Substitutions in a nanobody against a YopX family protein

The target was a YopX family protein from Paenibacillus.

Target sequence: MSREYKFRAWDGTEMYTPILADGKIYRCGRDFEDGNDAPHDNLMQYTGLKDKMGTGIYEGDILKVPDLYETPENTSMTYHNEIIRFSNCAFRLGNQLLCDYAEYVADECEVIGSKYTHPHLLKEGEGCSI

Starting nanobody, numbered sequentially along the chain: QVQLVESGGGLVQPGGSLRLSCAASGFTISSYVMGWYRQAPGKQRELVARFLYRGKTQYADSVKGRFTISGDNAKNTVYLQMNSLKPEDTAVYYCNAASRRSVLRGDGDEYWGQGTQVTVSS

Modelled complex:
Amino acid sequence: MSREYKFRAWDGTEMYTPILADGKIYRCGRDFEDGNDAPHDNLMQYTGLKDKMGTGIYEGDILKVPDLYETPENTSMTYHNEIIRFSNCAFRLGNQLLCDYAEYVADECEVIGSKYTHPHLLKEGEGCSI
Amino acid sequence: QVQLVESGGGLVQPGGSLRLSCAASGFTISSYVMGWYRQAPGKQRELVARFLYRGKTQYADSVKGRFTISGDNAKNTVYLQMNSLKPEDTAVYYCNAASRRSVLRGDGDEYWGQGTQVTVSS
Repeated sequence: MSREYKFRAWDGTEMYTPILADGKIYRCGRDFEDGNDAPHDNLMQYTGLKDKMGTGIYEGDILKVPDLYETPENTSMTYHNEIIRFSNCAFRLGNQLLCDYAEYVADECEVIGSKYTHPHLLKEGEGCSI
Repeated sequence: QVQLVESGGGLVQPGGSLRLSCAASGFTISSYVMGWYRQAPGKQRELVARFLYRGKTQYADSVKGRFTISGDNAKNTVYLQMNSLKPEDTAVYYCNAASRRSVLRGDGDEYWGQGTQVTVSS
């Protein structure tokens, strides 16, 4: 099968699947017909990769990543969070190219939110009430 | 106690070969991202070769096809085979062990060896 090119967008409240036409994005078919385009600054690209649960990984997603210490003596794994970024013409996992870690994210990482839905996962020591 | 001990450096003529070894103690090399870096006088330390995941490897462009990183888990040792050596390969070569957090964020566990000098001159 050919790779599917997909986008996700944030409207301030919800994620939605945008319609892309004529260099603009639209929330739905009615908005497209009416010429009511949406801002581009909340658009997120699909990376083409899935996490260990089969969840598609998008720009702006937050991944739970193992810190390491897999030895027979280590029975407790610790984790940290990484955001998926697009910079310098490539998707990034932390300071590294995401493409170099494609199998790693599929085997060991889990999407746990995004910068829009779970901004608190990017800050240490701050509590959140929902 | 964590230790990384490099060996195998020395003086070699251009076109020659050397094999560096990095013996690790205090941890299991399979638990860390193992790699080799080098630093020439007056220059910043640069990546030469490292493991990525499941034995996949990353090389600096300047050494691709000439250098090979490998490991022996039973001996807890990592190697750098250096072939077709050039004067510009002259540097102190360092073994490095980094947690995935250190590689991705720069703030995790990371250990360095003392370095071994490689000199390529006629």

All structures and outcomes here are computational predictions, and none comes from an assay.

The first variant, L104A in CDR3, was expected to hurt badly. The leucine had rested against the target's E82, L93 and Q96 while its backbone hydrogen-bonded to N95. With alanine, no reliable binding pose emerged, suggesting that this spot needed a sizeable side chain.

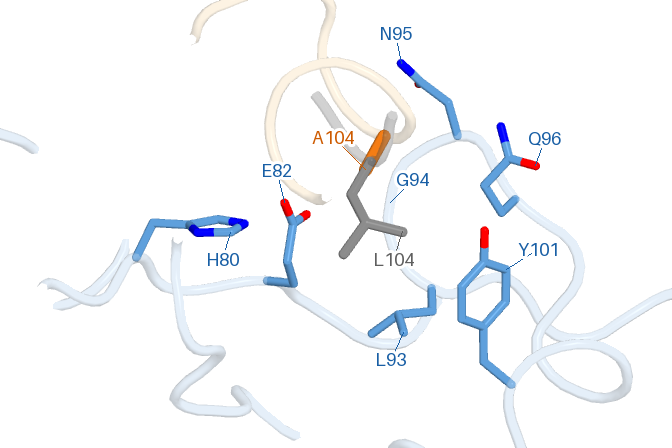
L104A on the earlier pose near target E82, L93 and Q96, with the old side chain gray, the new one orange and target residues blue. Only one of the repeated predictions is pictured each time, with dashes for its possible hydrogen bonds; the text goes by what most predictions agree on, which may be fewer bonds.

With Y53W/R54K/R100K, the modelled interaction got much weaker. In CDR2, Y53 had lain against the target's E103, Y104 and D107 and hydrogen-bonded to D107 and E108, while R54 formed a salt bridge with D107. In CDR3, R100 had touched target L68 and Y104 and paired with E108. The variant had no dependable pose, and the blame could not be divided.

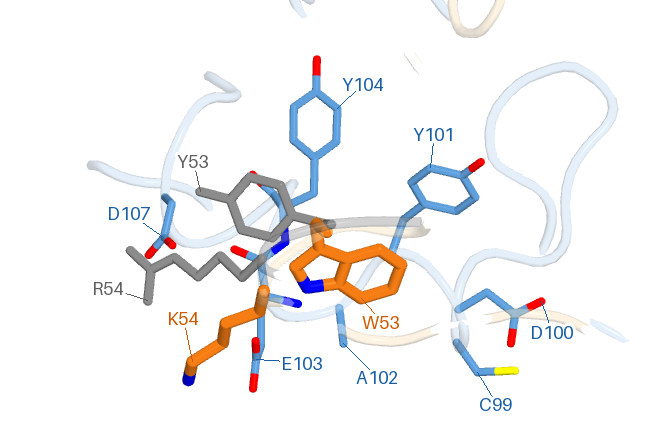
Y53W and R54K on the earlier pose, near target E103, Y104 and D107.

Y53F alone was also expected to hurt greatly, leaving the pose uncertain. Phenylalanine keeps the ring but lacks the hydroxyl, so hydrogen bonding to the target's acidic D107 and E108 was probably an important part of the tyrosine's job.

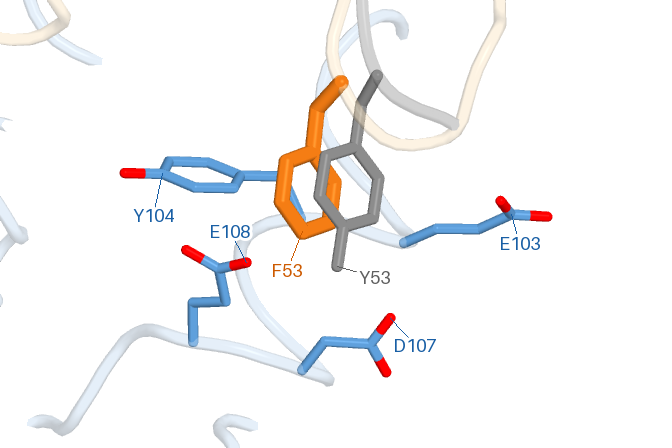
Y53F on the earlier pose, near target D107 and E108.

R105I in CDR3 made the modelled interaction far weaker. The arginine had leaned on the target's H80, and isoleucine gave no settled pose. That contact hardly explained so large a loss, though a branched, nonpolar residue may have suited these polar surroundings poorly.

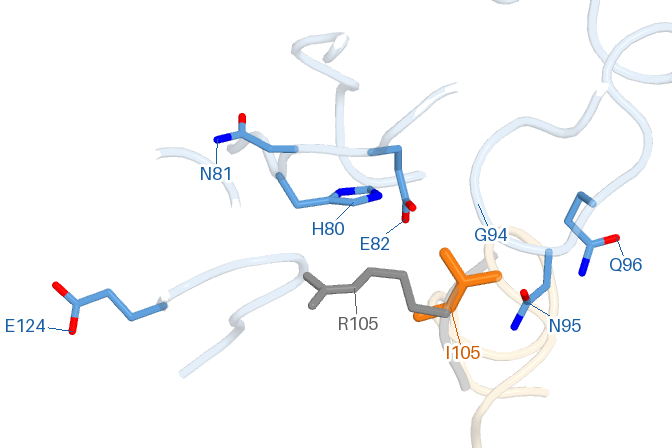
R105I near target H80, N81 and E82.

Y53G was expected to do serious harm too. Glycine removed both the hydroxyl and the ring that had covered the target's E103, Y104 and D107, and no convincing pose remained.

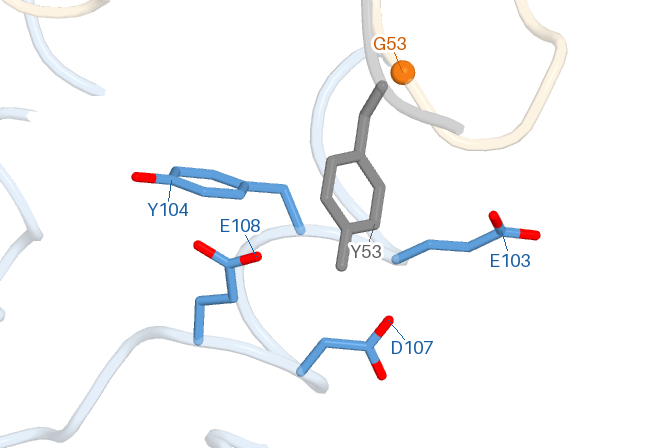
Y53G on the earlier pose, near target E103, Y104 and D107.

After S99P in CDR3, the modelled interaction got much weaker. The serine had only grazed the target's D67 and L68, so the loss of a clear pose more likely reflected proline's constraint on the loop's backbone.

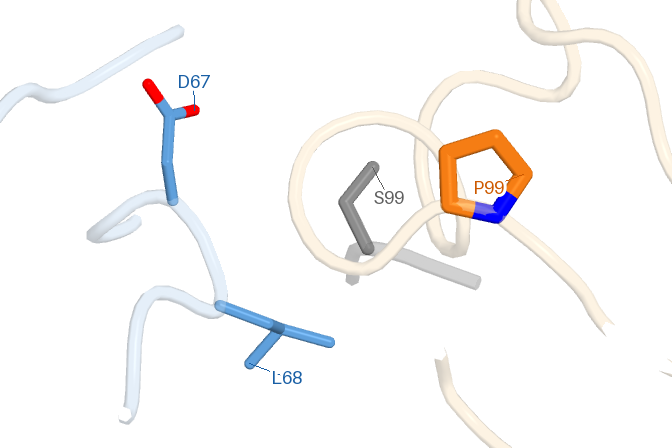
S99P beside target D67 and L68.

S99T was expected to help, and it became the best design so far. Threonine adds a methyl group while keeping the hydroxyl, and it settled against the target's D67 and L68, apparently filling a small gap. The binder's R105 lost its contact with target H80, but the variant still came out ahead.

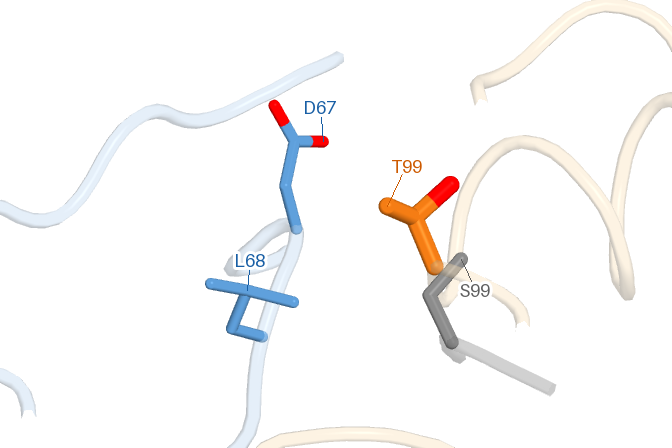
S99T beside target D67 and L68.

Adding S31D in CDR1 weakened the modelled interaction sharply. The serine had hydrogen-bonded to the target's T71 and, backbone to backbone, to Y69. Aspartate gave no trustworthy pose, perhaps because it cannot donate a side-chain hydrogen bond and brings negative charge to an already acidic target.

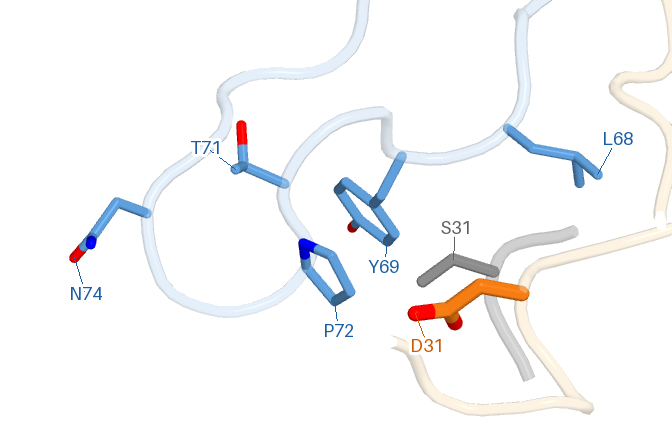
S31D near target Y69 and T71.

R101P/R105K/D107Y, all in CDR3, was expected to hurt severely. R101 had rested on the target's H80. R105, in the best design so far, formed a salt bridge with target E82 and hydrogen bonds with N81 and N95, while the binder's own D107 had no lasting contact. Proline may have distorted the loop, but without a credible pose no single cause could be identified.

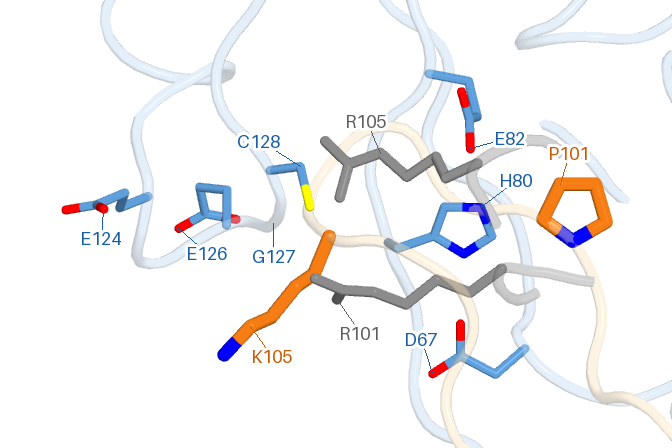
R101P and R105K on the earlier pose, near target H80 and E82.

R100W left the modelled interaction about the same and was not kept. Tryptophan preserved arginine's backbone hydrogen bond to the target's D67 and its contacts with D67, Y69 and Y104. It also reached target L68 and Y101 and hydrogen-bonded to Y104. These additions brought no net gain, but suggested that a positive charge was dispensable here.

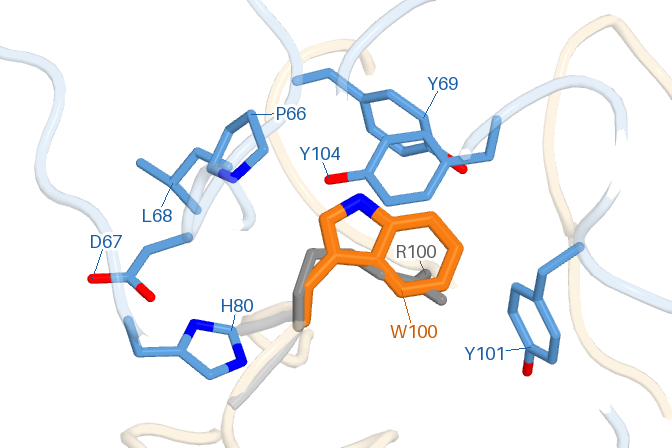
R100W among target D67, L68, Y69, Y101 and Y104.

With Y32D/L52P/L104H, spanning all three CDRs, the modelled interaction got far weaker and the pose was unresolved. Y32 had covered the target's L68, L52 had made a backbone hydrogen bond to Y69, and L104 had nestled among E82, L93, Q96 and Y101. Greater polarity at hydrophobic contacts, or proline's missing backbone NH, could have been responsible.

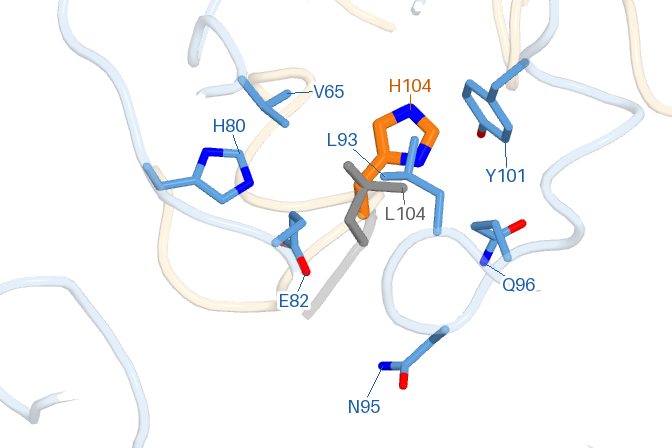
L104H on the earlier pose, near target E82, L93, Q96 and Y101.

S31A/R101N/L104M was likewise expected to hurt badly, with no firm pose. It removed the hydroxyl that could bond to the target's T71, shortened the side chain lying on H80, and put a more flexible one beside L93. Their separate effects remained unknown.

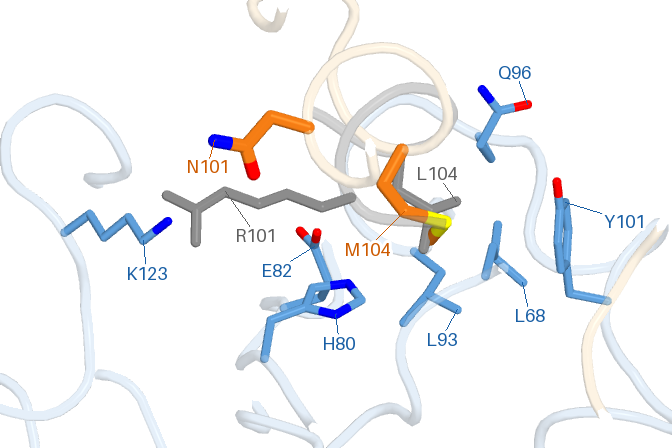
L104M and R101N near target H80, E82, L93 and Q96.

L52Y in CDR2 made the modelled interaction weaker. Tyrosine retained the backbone hydrogen bond to the target's Y69 and added contacts with D100 and Y101. The contacts did not explain the decline, but showed that touching more of the target need not help.

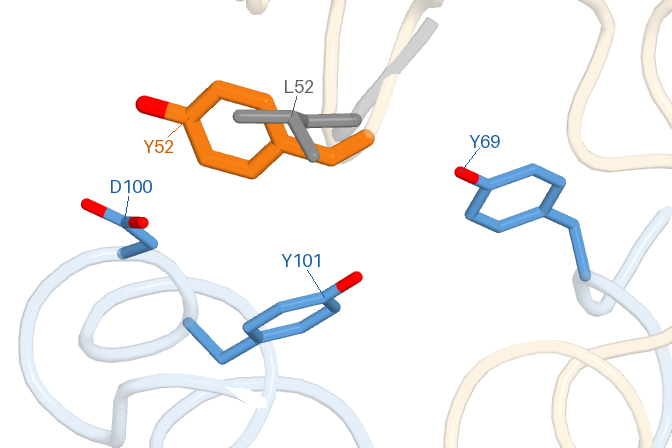
L52Y near target Y69, D100 and Y101.

R54K on its own was expected to help, and it joined S99T in the best design so far. Lysine kept the salt bridge to the target's D107. Elsewhere, the binder's Y53 gained contact with target E108 and its R105 with H80, while its T28 left E73. The slimmer side chain may have let its neighbours settle better. In hindsight, R54K was unlikely to have caused the loss with Y53W/R54K/R100K by itself.

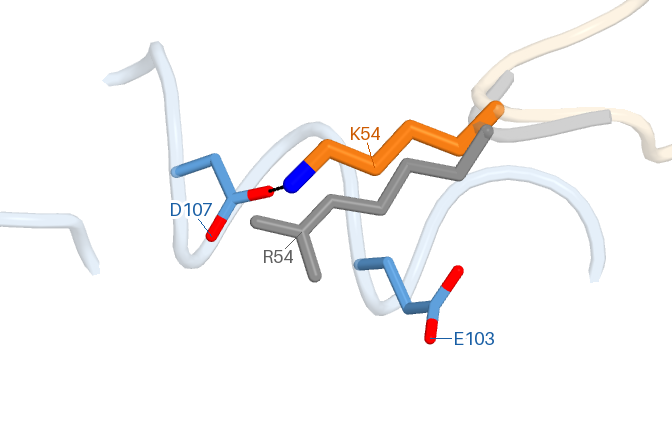
R54K near target E103 and D107.

With R100L/L104F/R105S, the modelled interaction got stronger again, and all three were carried forward. L100 kept the backbone bond to the target's D67 and lay against L68, Y69 and Y104, a surface suited to a nonpolar side chain. F104 retained leucine's contacts and extended to target V65, plausibly filling that site more fully. S105 gave up arginine's packing on H80 and E82, only brushing the target.

Elsewhere, the binder's K56 and R101 gained salt bridges to target E103 and D67 respectively, while its L52 lost the bond to Y69 and its Y53 let go of E108. The credit belonged to the combination, since none of these substitutions was tried alone.

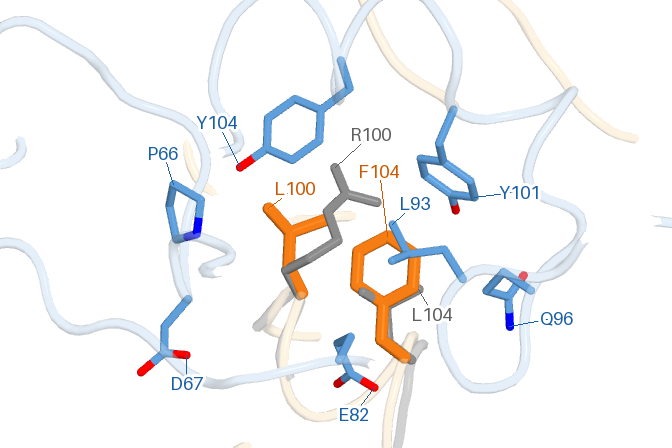
L104F and R100L near target D67, E82, L93, Y101 and Y104.

R50T in CDR2 was expected to make little difference and was not adopted. Arginine's hydrogen bond to the target's Q96 disappeared, as did the contacts of the binder's L52 with target D100 and Y101. Apparently these contributed little overall.

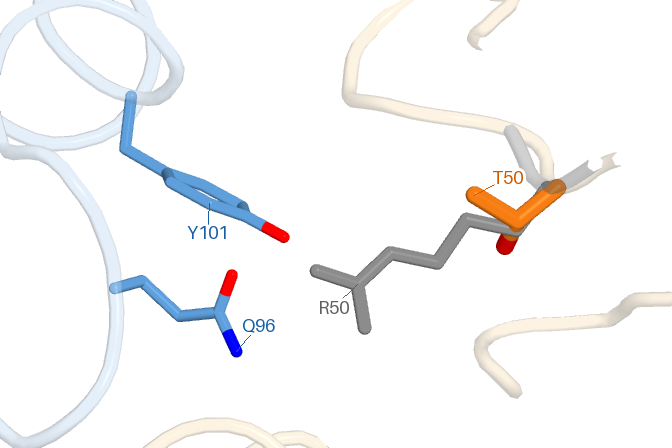
R50T near target Q96 and Y101.

S31I/R101Y/S105R was expected to hurt. I31 kept the backbone bond to the target's Y69 but traded the hydrogen bond to T71 for simple packing. The new tyrosine at 101 stayed on target H80 and bonded to K123, but lost arginine's salt bridge to D67 and bond to Y79. The restored R105 formed salt bridges with target E82 and E126, though it sat near the positive K123. The lost polar bonds may have outweighed these gains.

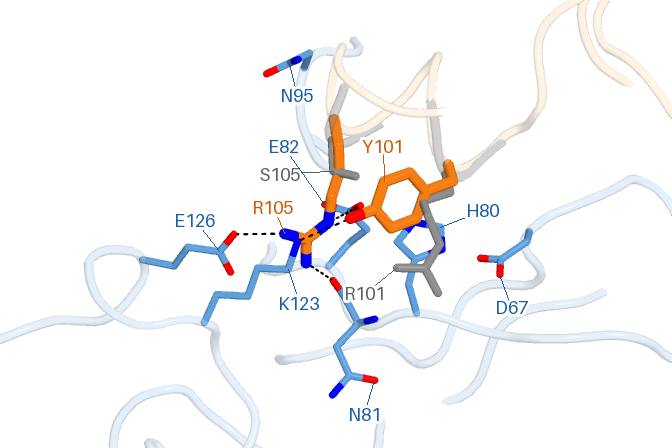
S105R and R101Y near target D67, H80, E82, K123 and E126.

The best design overall was therefore R54K/S99T/R100L/L104F/R105S. Its modelled interaction was far stronger than the starting nanobody's, and its interface was predicted with confidence.

Final sequence: QVQLVESGGGLVQPGGSLRLSCAASGFTISSYVMGWYRQAPGKQRELVARFLYKGKTQYADSVKGRFTISGDNAKNTVYLQMNSLKPEDTAVYYCNAATLRSVFSGDGDEYWGQGTQVTVSS

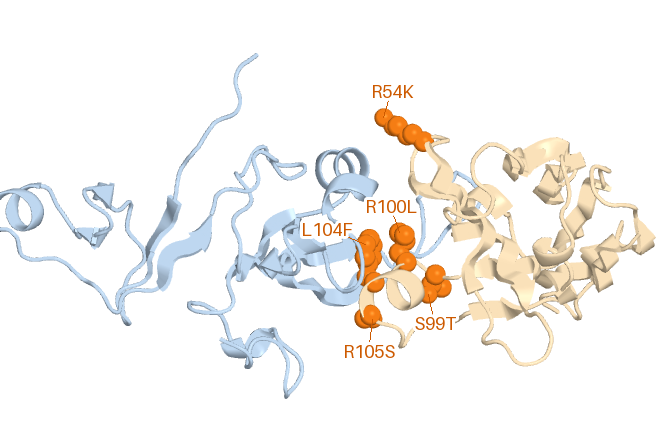
The final complex, with the target pale blue, the binder pale orange and the side chains that differ from the start as orange spheres.

For this target, the predictions favored hydrophobic packing flanked by polar bonds. In CDR3, that meant a large nonpolar residue at 104, phenylalanine in the best design, against the target's V65, L93 and Y101. Threonine at 99 and leucine at 100 covered the target loop around L68, with R101 pairing with its D67. In CDR2, they favored tyrosine at 53, hydroxyl included, and lysines at 54 and 56 facing the acidic target residues D107 and E103. In CDR1, the best design retained S31 bonding to target T71 and Y32 resting on L68.

The predictions argued against shrinking binder position 104 to alanine, replacing Y53, or placing proline at 99, aspartate at 31, tyrosine at 52 or isoleucine at 105. Positions 50 and 100 appeared more forgiving, and added contacts alone were a poor guide to a stronger modelled interaction.